Reading a Basic, Aromatic-Lined Groove: A Minibinder on a Bacterial DNA Alkylation Repair Protein

A binding site that mixes greasy rings with many positive charges asks two things of a partner: nonpolar side chains to cover the rings, and well-placed acids to answer the charges. The target here, a bacterial DNA alkylation repair protein, poses that problem. Its site is mostly helical, with Tyr13, Phe16, Trp95, Trp163 and Phe201 among basic residues such as Arg19, Arg31, Lys36, Arg128 and Arg202, and a few acids, including Asp99 and Asp199. The binder is a 63-residue, three-helix minibinder. Every structure and every binding effect described here is a computed prediction; nothing has been measured. In each round, mutations are made on the best design so far, called the baseline.

Target sequence: MKEILKTYIDKDYKAFHERLVFTKYEILGIRSNILKDYAKNLQKENKFDEFFQNFLKDEKFYEYLQLIAYGINYEKDYQKALDYTKKYLNFVDNWANCDTLVPKSFKNKDLKPLANELISSKHTYKIRFGILCFMKFITPNEGLKIVFDIKSDEYYINMARAWYFQVMMVKDFNLTYNFLSANKLDVTTLKMTLQKCRDSFRISKENKEKLKFLIQIL

Starting binder sequence: DEFVRILIRILKRNGITNKKVVKKAIEKFASYFGDLDDEFVLQSMLDGFSNVLVEFAKEELAK

In the starting model, binder helix 1 lies near target Phe201 and Asp199, helix 2 meets Tyr13 and Phe16, and helix 3 runs past Trp163, Trp95, Leu20 and Arg19.

The first round combines Lys23 to Arg on binder helix 2 with Phe40 to Ile on helix 3. Predicted affinity shows no clear departure from the baseline, which stays in place. Position 23 has no steady target contact before or after. Phe40 packs on target Leu132, Met135, Lys136 and Trp163; Ile40 keeps only Lys136 and Trp163. Ile is still nonpolar, which may be why the smaller side chain is tolerated.

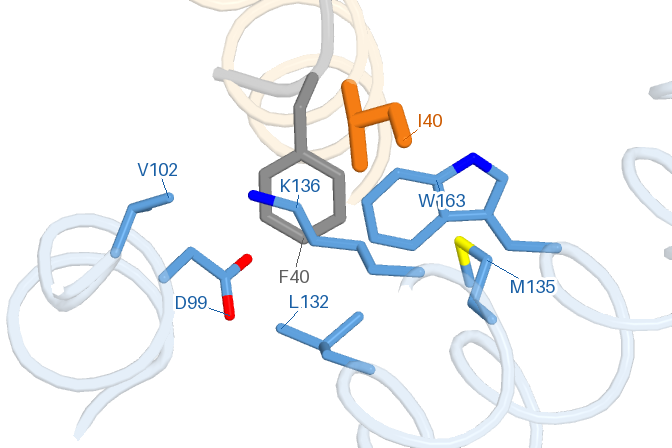
Binder Phe40 to Ile near target Val102, Leu132, Lys136 and Trp163, with the old side chain gray, the new one orange and the target's residues blue. Throughout, dashed lines are the polar contacts of just the one model drawn; the text goes by what most predictions agree on, which may be fewer bonds.

The next round pairs Tyr32 to Phe on helix 2 with Glu55 to Tyr on helix 3. Next to the baseline, this variant is predicted to bind the target worse, and it is set aside. Phe32 still packs on target Tyr13 and Phe16, as Tyr32 does. Glu55 forms a salt bridge with target Arg19, whereas Tyr55 scarcely meets it, and neighboring binder residues Phe29, Phe40 and Val52 each lose a contact. The bulky, uncharged Tyr55 may fit poorly, but the pair cannot be separated.

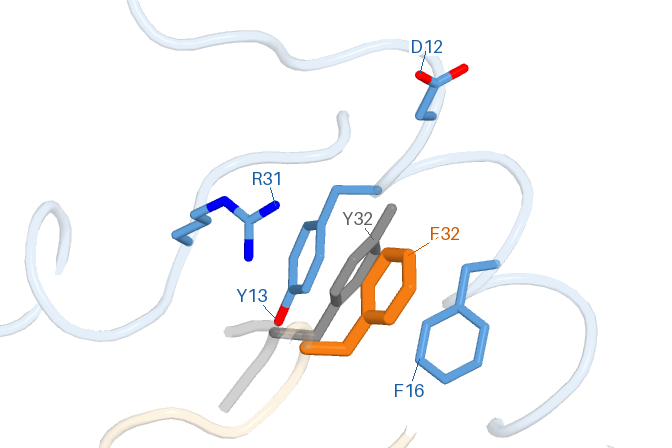
Binder Tyr32 to Phe beside target Asp12, Tyr13, Phe16 and Arg31.

Now Glu2 to Trp on helix 1 joins Ser44 to Ile and Asp47 to Phe on helix 3. A binder with these three mutations is a weaker predicted hit than the baseline, which is kept. Glu2 packs on target Phe201, Ser44 hydrogen-bonds to Asp99 and packs on it and Trp163, and Asp47 forms salt bridges with Arg128 and Lys196 while packing on Met159. The variant has no reliable modeled pose, so its new contacts are unknown. Nonpolar replacements cannot restore the charge pairs of Asp47, a plausible part of the loss.

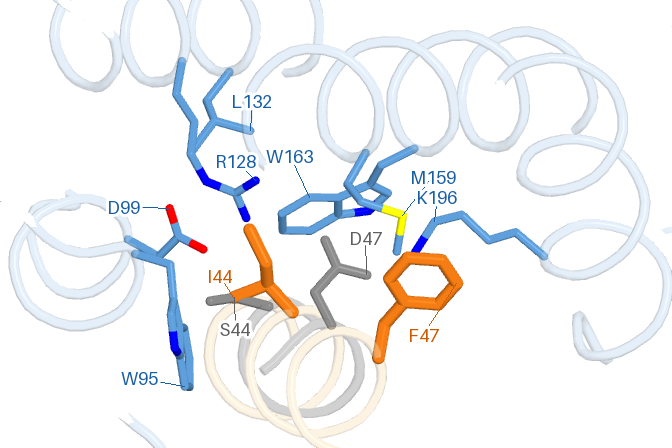
Binder Asp47 to Phe and Ser44 to Ile, laid onto the earlier design's pose, near target Asp99, Arg128, Trp163 and Lys196.

Arg9 to Gln on helix 1 and Tyr32 to Lys on helix 2 come together next. The predicted consequence is weakened binding, and neither mutation is carried forward. Arg9 hydrogen-bonds to the backbone of target Asp199 and packs on Phe201, though it also lies near the like-charged Lys208. Tyr32 packs on Tyr13 and Phe16. The new interface is again not modeled reliably. Replacing an aromatic ring with a charged chain beside two target rings probably costs something, but Arg9 changes too.

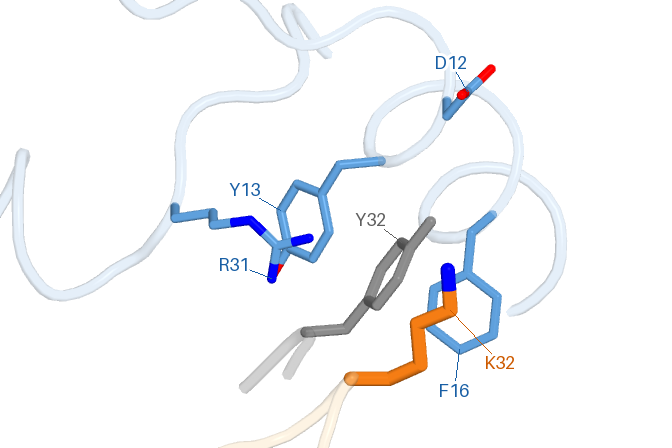
Binder Tyr32 to Lys beside target Tyr13, Phe16 and Arg31.

The following round changes Glu2 to Phe and Arg9 to Asn on helix 1, and Val41 to Leu on helix 3. Predicted affinity is about level with the baseline, which remains. Phe2 packs on target Phe201 as Glu2 does. Asn9 has no steady contact, losing the hydrogen bond to Asp199 but also the like charge near Lys208, and these may offset each other. Position 41 makes only marginal contact either way, and binder Phe49 no longer packs on target Leu20.

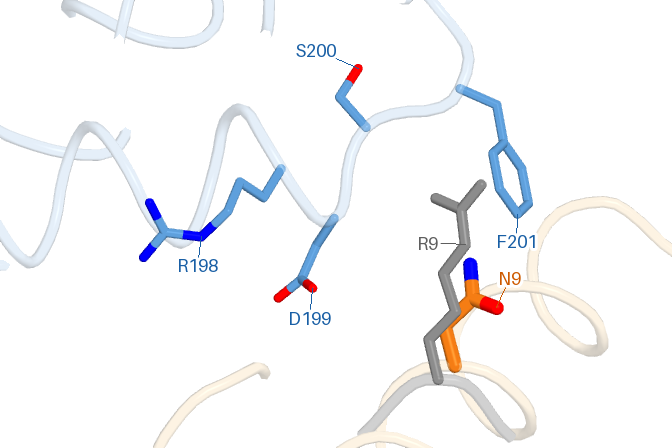
Binder Arg9 to Asn near target Arg198, Asp199 and Phe201.

Phe29 to Leu on helix 2 is combined with Val41 to Met and Met45 to Ala on helix 3. Next to the baseline, this variant is predicted to bind the target better, so all three mutations enter the new baseline. Leu29 still packs on target Phe16, and Ala45 still packs on Trp95. Met41 now packs on Asp99 and Thr100, where Val41 only grazes Val102. The larger Met may help by adding contact, though the three effects are not isolated.

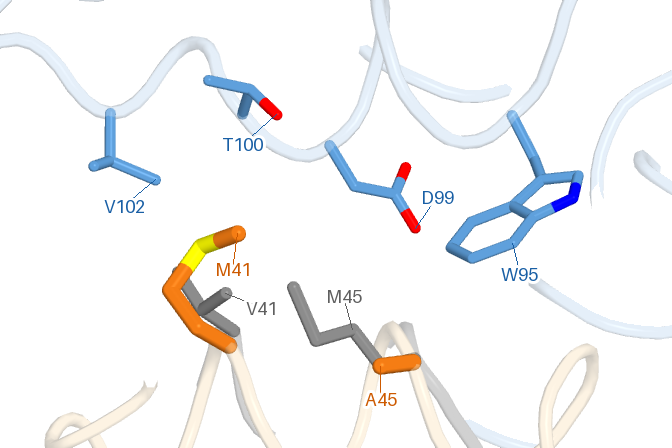
Binder Val41 to Met and Met45 to Ala near target Trp95, Asp99 and Thr100.

On helix 3, Asn51 to Arg is now paired with Phe56 to Tyr. This binder is a stronger predicted hit than the baseline, and both mutations are kept. Asn51 has no steady target contact; the Arg51 side chain hydrogen-bonds to the backbone of target Arg19 and Leu20 and packs on Phe22. Tyr56 packs on Arg19 where Phe56 packs on Phe16. Binder Asp47 gains a hydrogen bond to Tyr155 but loses its salt bridge with Lys196. The longer, polar side chain at 51 may contribute, but its share is unknown.

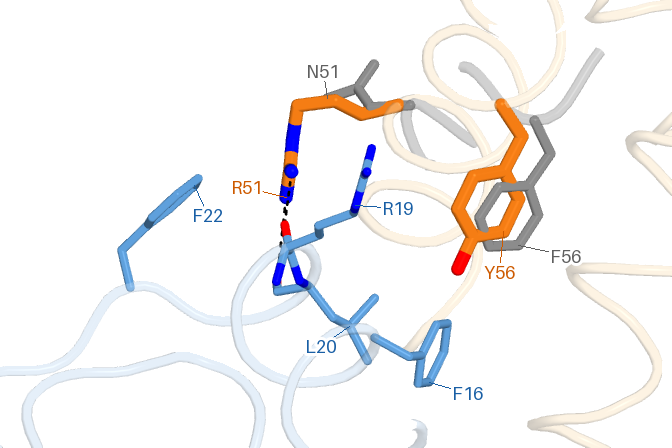
Binder Asn51 to Arg and Phe56 to Tyr near target Phe16, Arg19, Leu20 and Phe22.

Phe49 to Asn and Val52 to Asn, both on helix 3, form the next pair. The predicted consequence is greatly weakened binding, and the baseline stands. Phe49 packs on target Phe16 and Leu20, and Val52 on Phe16, Arg19 and Leu20. Asn49 packs on Leu20 and Trp95, while the Asn52 side chain hydrogen-bonds to the backbone of Arg19. Two polar side chains replacing two nonpolar ones against this greasy patch likely explain much of the loss.

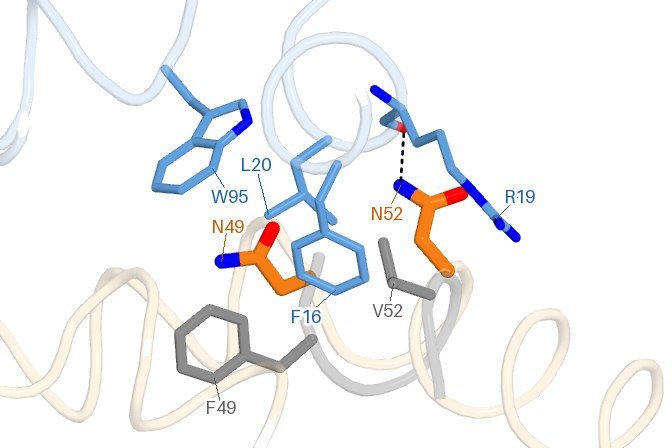
Binder Phe49 to Asn and Val52 to Asn near target Phe16, Arg19, Leu20 and Trp95.

The helix 3 pair Phe40 to Leu and Glu55 to Lys follows. Predicted affinity falls far below the baseline, and the pair is dropped. Phe40 packs on target Val102, Leu132, Lys136 and Trp163, while Leu40 keeps only Lys136. Glu55 forms a salt bridge with Arg19; Lys55 sets a like charge against it. That repulsion is a likely contributor, but the lost packing at 40 cannot be ruled out.

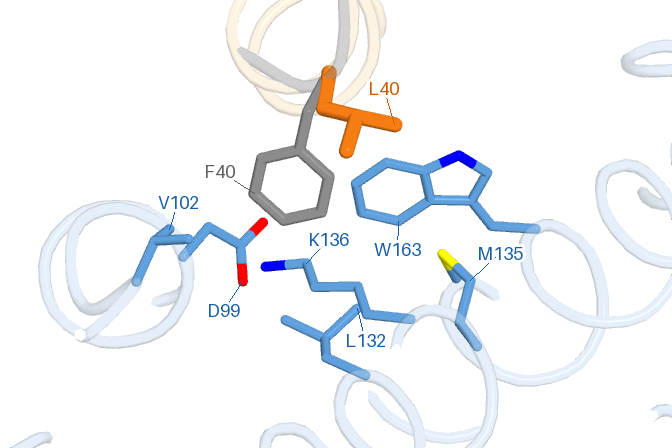
Binder Phe40 to Leu near target Val102, Leu132, Lys136 and Trp163.

Next come Ile6 to Val on helix 1 and Arg51 to Lys on helix 3. Next to the baseline, this variant is predicted to bind the target about equally well, and the baseline is unchanged. Val6 packs on target Asp199 and Phe201, where Ile6 packs on Phe201 alone. Lys51 loses the hydrogen bonds to Arg19 and Leu20 and the packing on Phe22, merely grazing Tyr155. The contacts do not explain why so much can be lost at 51 without a clear penalty.

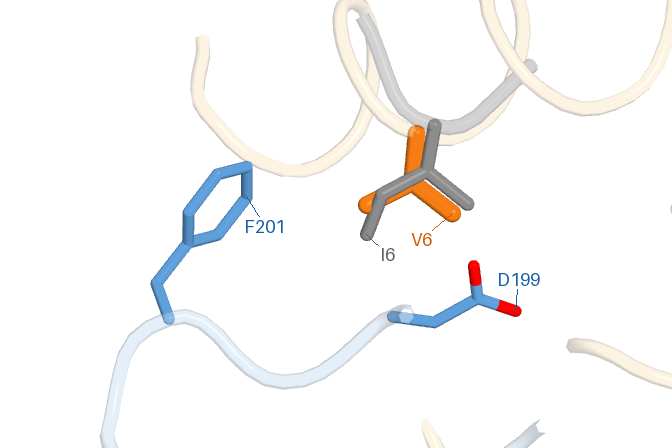
Binder Ile6 to Val near target Asp199 and Phe201.

Arg13 to Lys on helix 1 is tested with Glu39 to Gln on helix 3. This binder is a weaker predicted hit than the baseline, and neither mutation is kept. Arg13 packs on target Gln195 and forms a salt bridge with Asp199; Lys13 hydrogen-bonds to Gln195 but sits near like-charged Arg198. Glu39 forms a salt bridge with Arg202, and Gln39 has no steady contact. Neutral Gln cannot replace that charge pair, one possible reason for the loss.

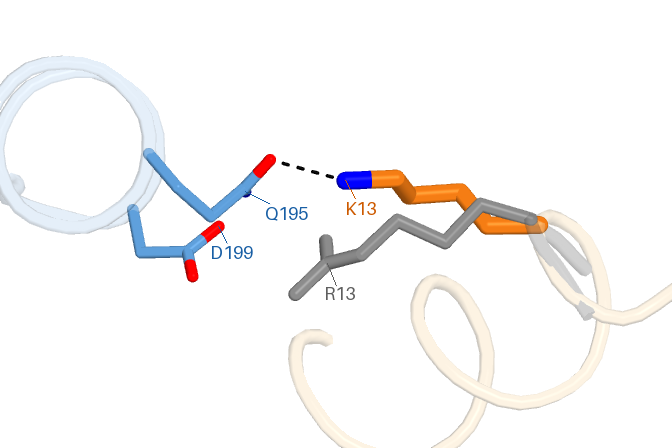
Binder Arg13 to Lys near target Gln195 and Asp199.

Arg9 to Lys on helix 1 now accompanies Glu59 to Phe near the end of helix 3. The predicted consequence is weakened binding, so the baseline remains. Lys9 gains a salt bridge with target Asp199, and its side chain hydrogen-bonds to the backbone of Arg198; Arg9 barely meets either residue in this baseline. Glu59 loses its salt bridge with Arg19, and Phe59 finds no steady contact. The missing acid may outweigh the gains at 9.

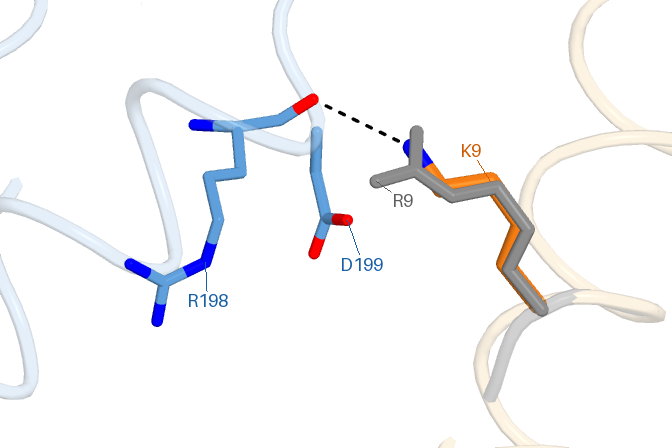
Binder Arg9 to Lys near target Arg198 and Asp199.

Ile6 to Thr on helix 1 and Tyr32 to Pro on helix 2 are introduced together. Predicted affinity drops far below the baseline, which is retained. Ile6 packs on target Phe201, while Thr6 only skims it and Asp199. Tyr32 packs on Asp12, Tyr13 and Phe16; Pro32 still packs on Tyr13 and Phe16, and its backbone hydrogen-bonds to Tyr13 and Ser32. Both mutations remove nonpolar bulk, a likely but unseparated cause.

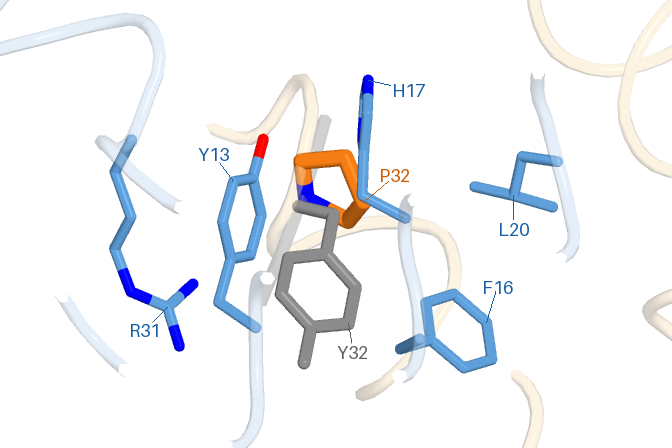
Binder Tyr32 to Pro, with the old binder laid onto the new pose, near target Tyr13, Phe16 and Arg31.

The next combination is Arg13 to Glu on helix 1 with Glu55 to Val on helix 3. Next to the baseline, this variant is predicted to bind the target about equally well, and nothing is carried forward. Arg13 loses its salt bridge with target Asp199, and Glu13 barely meets Gln195. Val55 likewise loses the salt bridge with Arg19. Several neighboring contacts fade as well, so the contacts do not explain the level result.

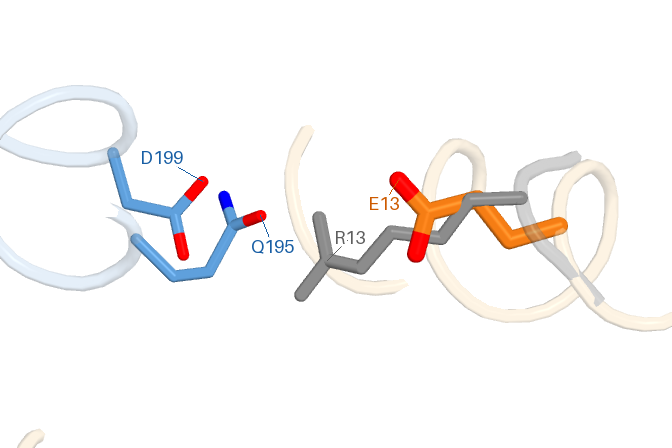
Binder Arg13 to Glu near target Gln195 and Asp199.

Gly34 to Glu, in the loop between helices 2 and 3, is joined by Phe49 to Leu on helix 3. This binder is a stronger predicted hit than the baseline, and both mutations enter the new one. Gly34 has no steady contact, whereas Glu34 forms a salt bridge with target Arg31. Binder Asp35 also gains a salt bridge with Lys36. Leu49 keeps its packing on Leu20 but gives up Phe16. The added acid beside a basic stretch probably helps, though Leu49 may share the credit.

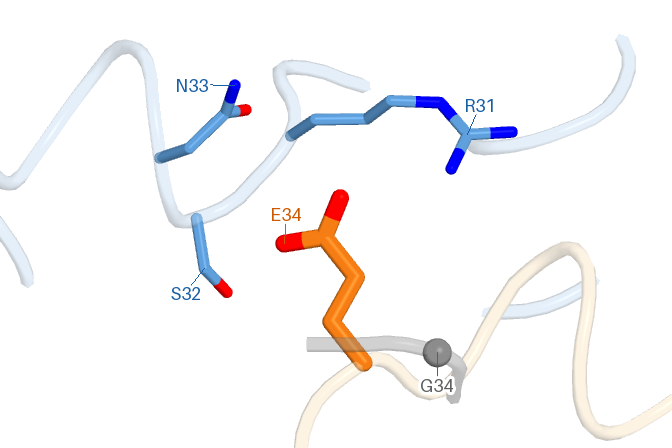
Binder Gly34 to Glu near target Arg31, Ser32 and Asn33.

Ala45 to Leu and Arg51 to Glu, both on helix 3, are tried next. The predicted consequence is greatly weakened binding, and the pair is rejected. Leu45 packs on target Trp95, as Ala45 does. Arg51 loses its hydrogen bonds to the backbone of Arg19 and Leu20 and its packing on Phe22, and Glu51 has no steady contact. Because Lys51 holds level without those contacts, the reversed charge is a plausible factor, although Leu45 is not excluded.

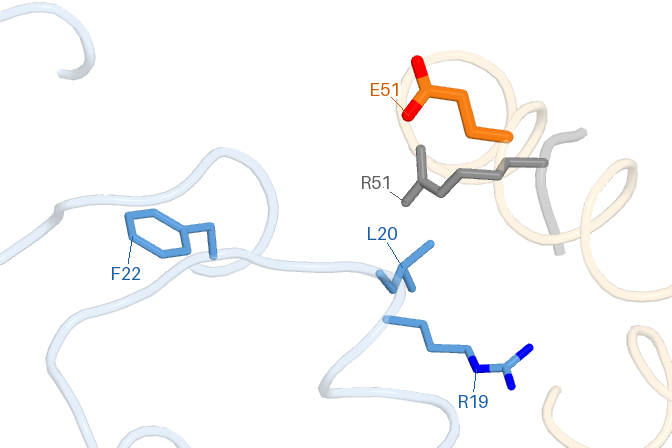
Binder Arg51 to Glu near target Arg19, Leu20 and Phe22.

Glu2 to Trp on helix 1 returns, now with Gly48 to Trp and Arg51 to Phe on helix 3. Predicted affinity is below the baseline, which is unchanged. Trp48 packs on target Leu20 and Trp95 and hydrogen-bonds to Tyr156, where Gly48 makes little contact. But Trp2 loses the salt bridge of Glu2 with Arg202 and barely meets Phe201, Phe51 hardly reaches Arg19, and binder Glu59 loses its salt bridge with Arg19. Lost polar and charged contacts may outweigh the new aromatic surface.

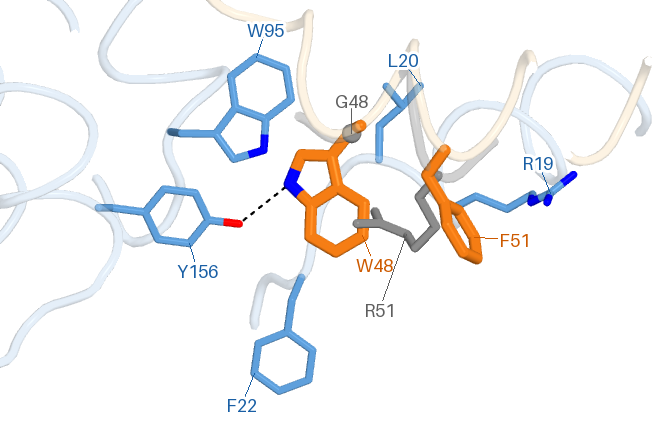
Binder Gly48 to Trp and Arg51 to Phe near target Arg19, Leu20, Trp95 and Tyr156.

Glu34 to Gln in the loop is paired with Arg51 to Tyr on helix 3. Next to the baseline, this variant is predicted to bind the target worse, and neither mutation is kept. Gln34 hydrogen-bonds to target Asn33 but gives up the salt bridge with Arg31. Tyr51 barely meets Arg19, losing the contacts Arg51 makes with Leu20 and Phe22. Both mutations remove a charge, which may matter, but their shares are unknown.

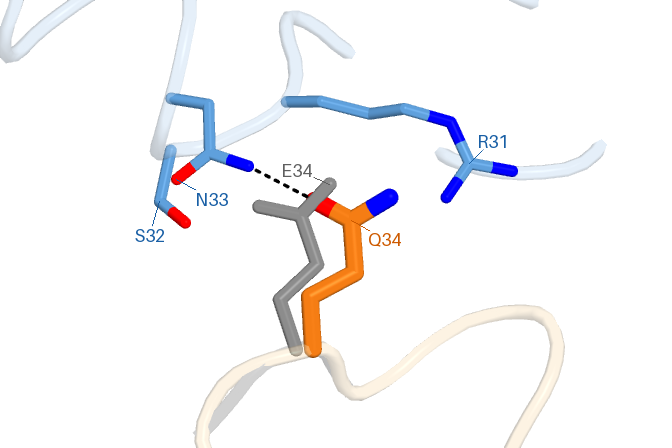
Binder Glu34 to Gln near target Arg31, Ser32 and Asn33.

The best design overall is the one that adds Glu34 and Leu49 to the earlier Leu29, Met41, Ala45, Arg51 and Tyr56. It is predicted to bind far better than the starting design.

Best binder sequence: DEFVRILIRILKRNGITNKKVVKKAIEKLASYFEDLDDEFMLQSALDGLSRVLVEYAKEELAK

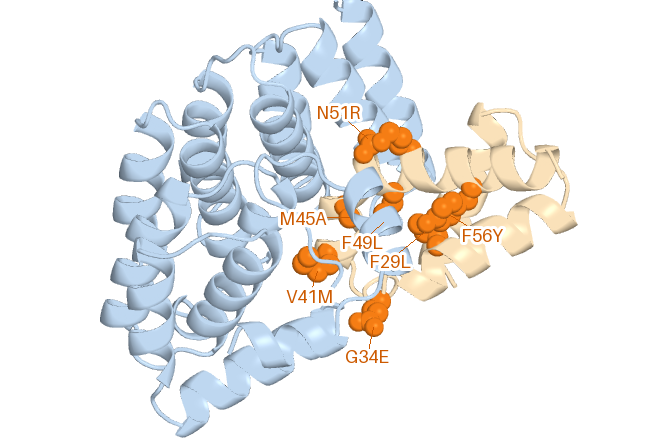
The whole complex, with the target pale blue, the binder pale orange and the side chains that differ from the start shown as orange spheres.

What this target wants, as far as the predictions show, is a nonpolar core edged with acids. Helix 3 carries most of the interface. Positions 49 and 52 favor nonpolar side chains against target Phe16, Leu20 and Arg19, and the paired Asn mutations there fare very badly. Position 40 favors a nonpolar side chain beside Trp163: Phe and Ile both serve, while Leu is in doubt because it was tried only with Lys55. On helix 2, Tyr32 is best left alone, since every variant containing a replacement ranks lower, though always with a second mutation. On helix 1, position 6 accepts Ile or Val against Phe201, and Thr looks risky.

Around that core, the predictions favor acids facing the target's basic residues: Glu34 toward Arg31, Glu39 toward Arg202, and Glu59 toward Arg19. Glu55 also pairs with Arg19, but Val is tolerated there, so the clearer warning is against Lys. Position 51 favors a long, positive side chain; Arg and Lys rank alike, while variants with Glu, Phe or Tyr all fall behind. Arg9 and Arg13 appear more replaceable, as each has a substitution that holds level in company. Extra aromatic bulk is no safe shortcut: both variants with Trp2, one of them also carrying Trp48, rank lower. Most of these mutations were tested in combination, so single changes at 32, 34 and 51 would be the most informative next comparisons.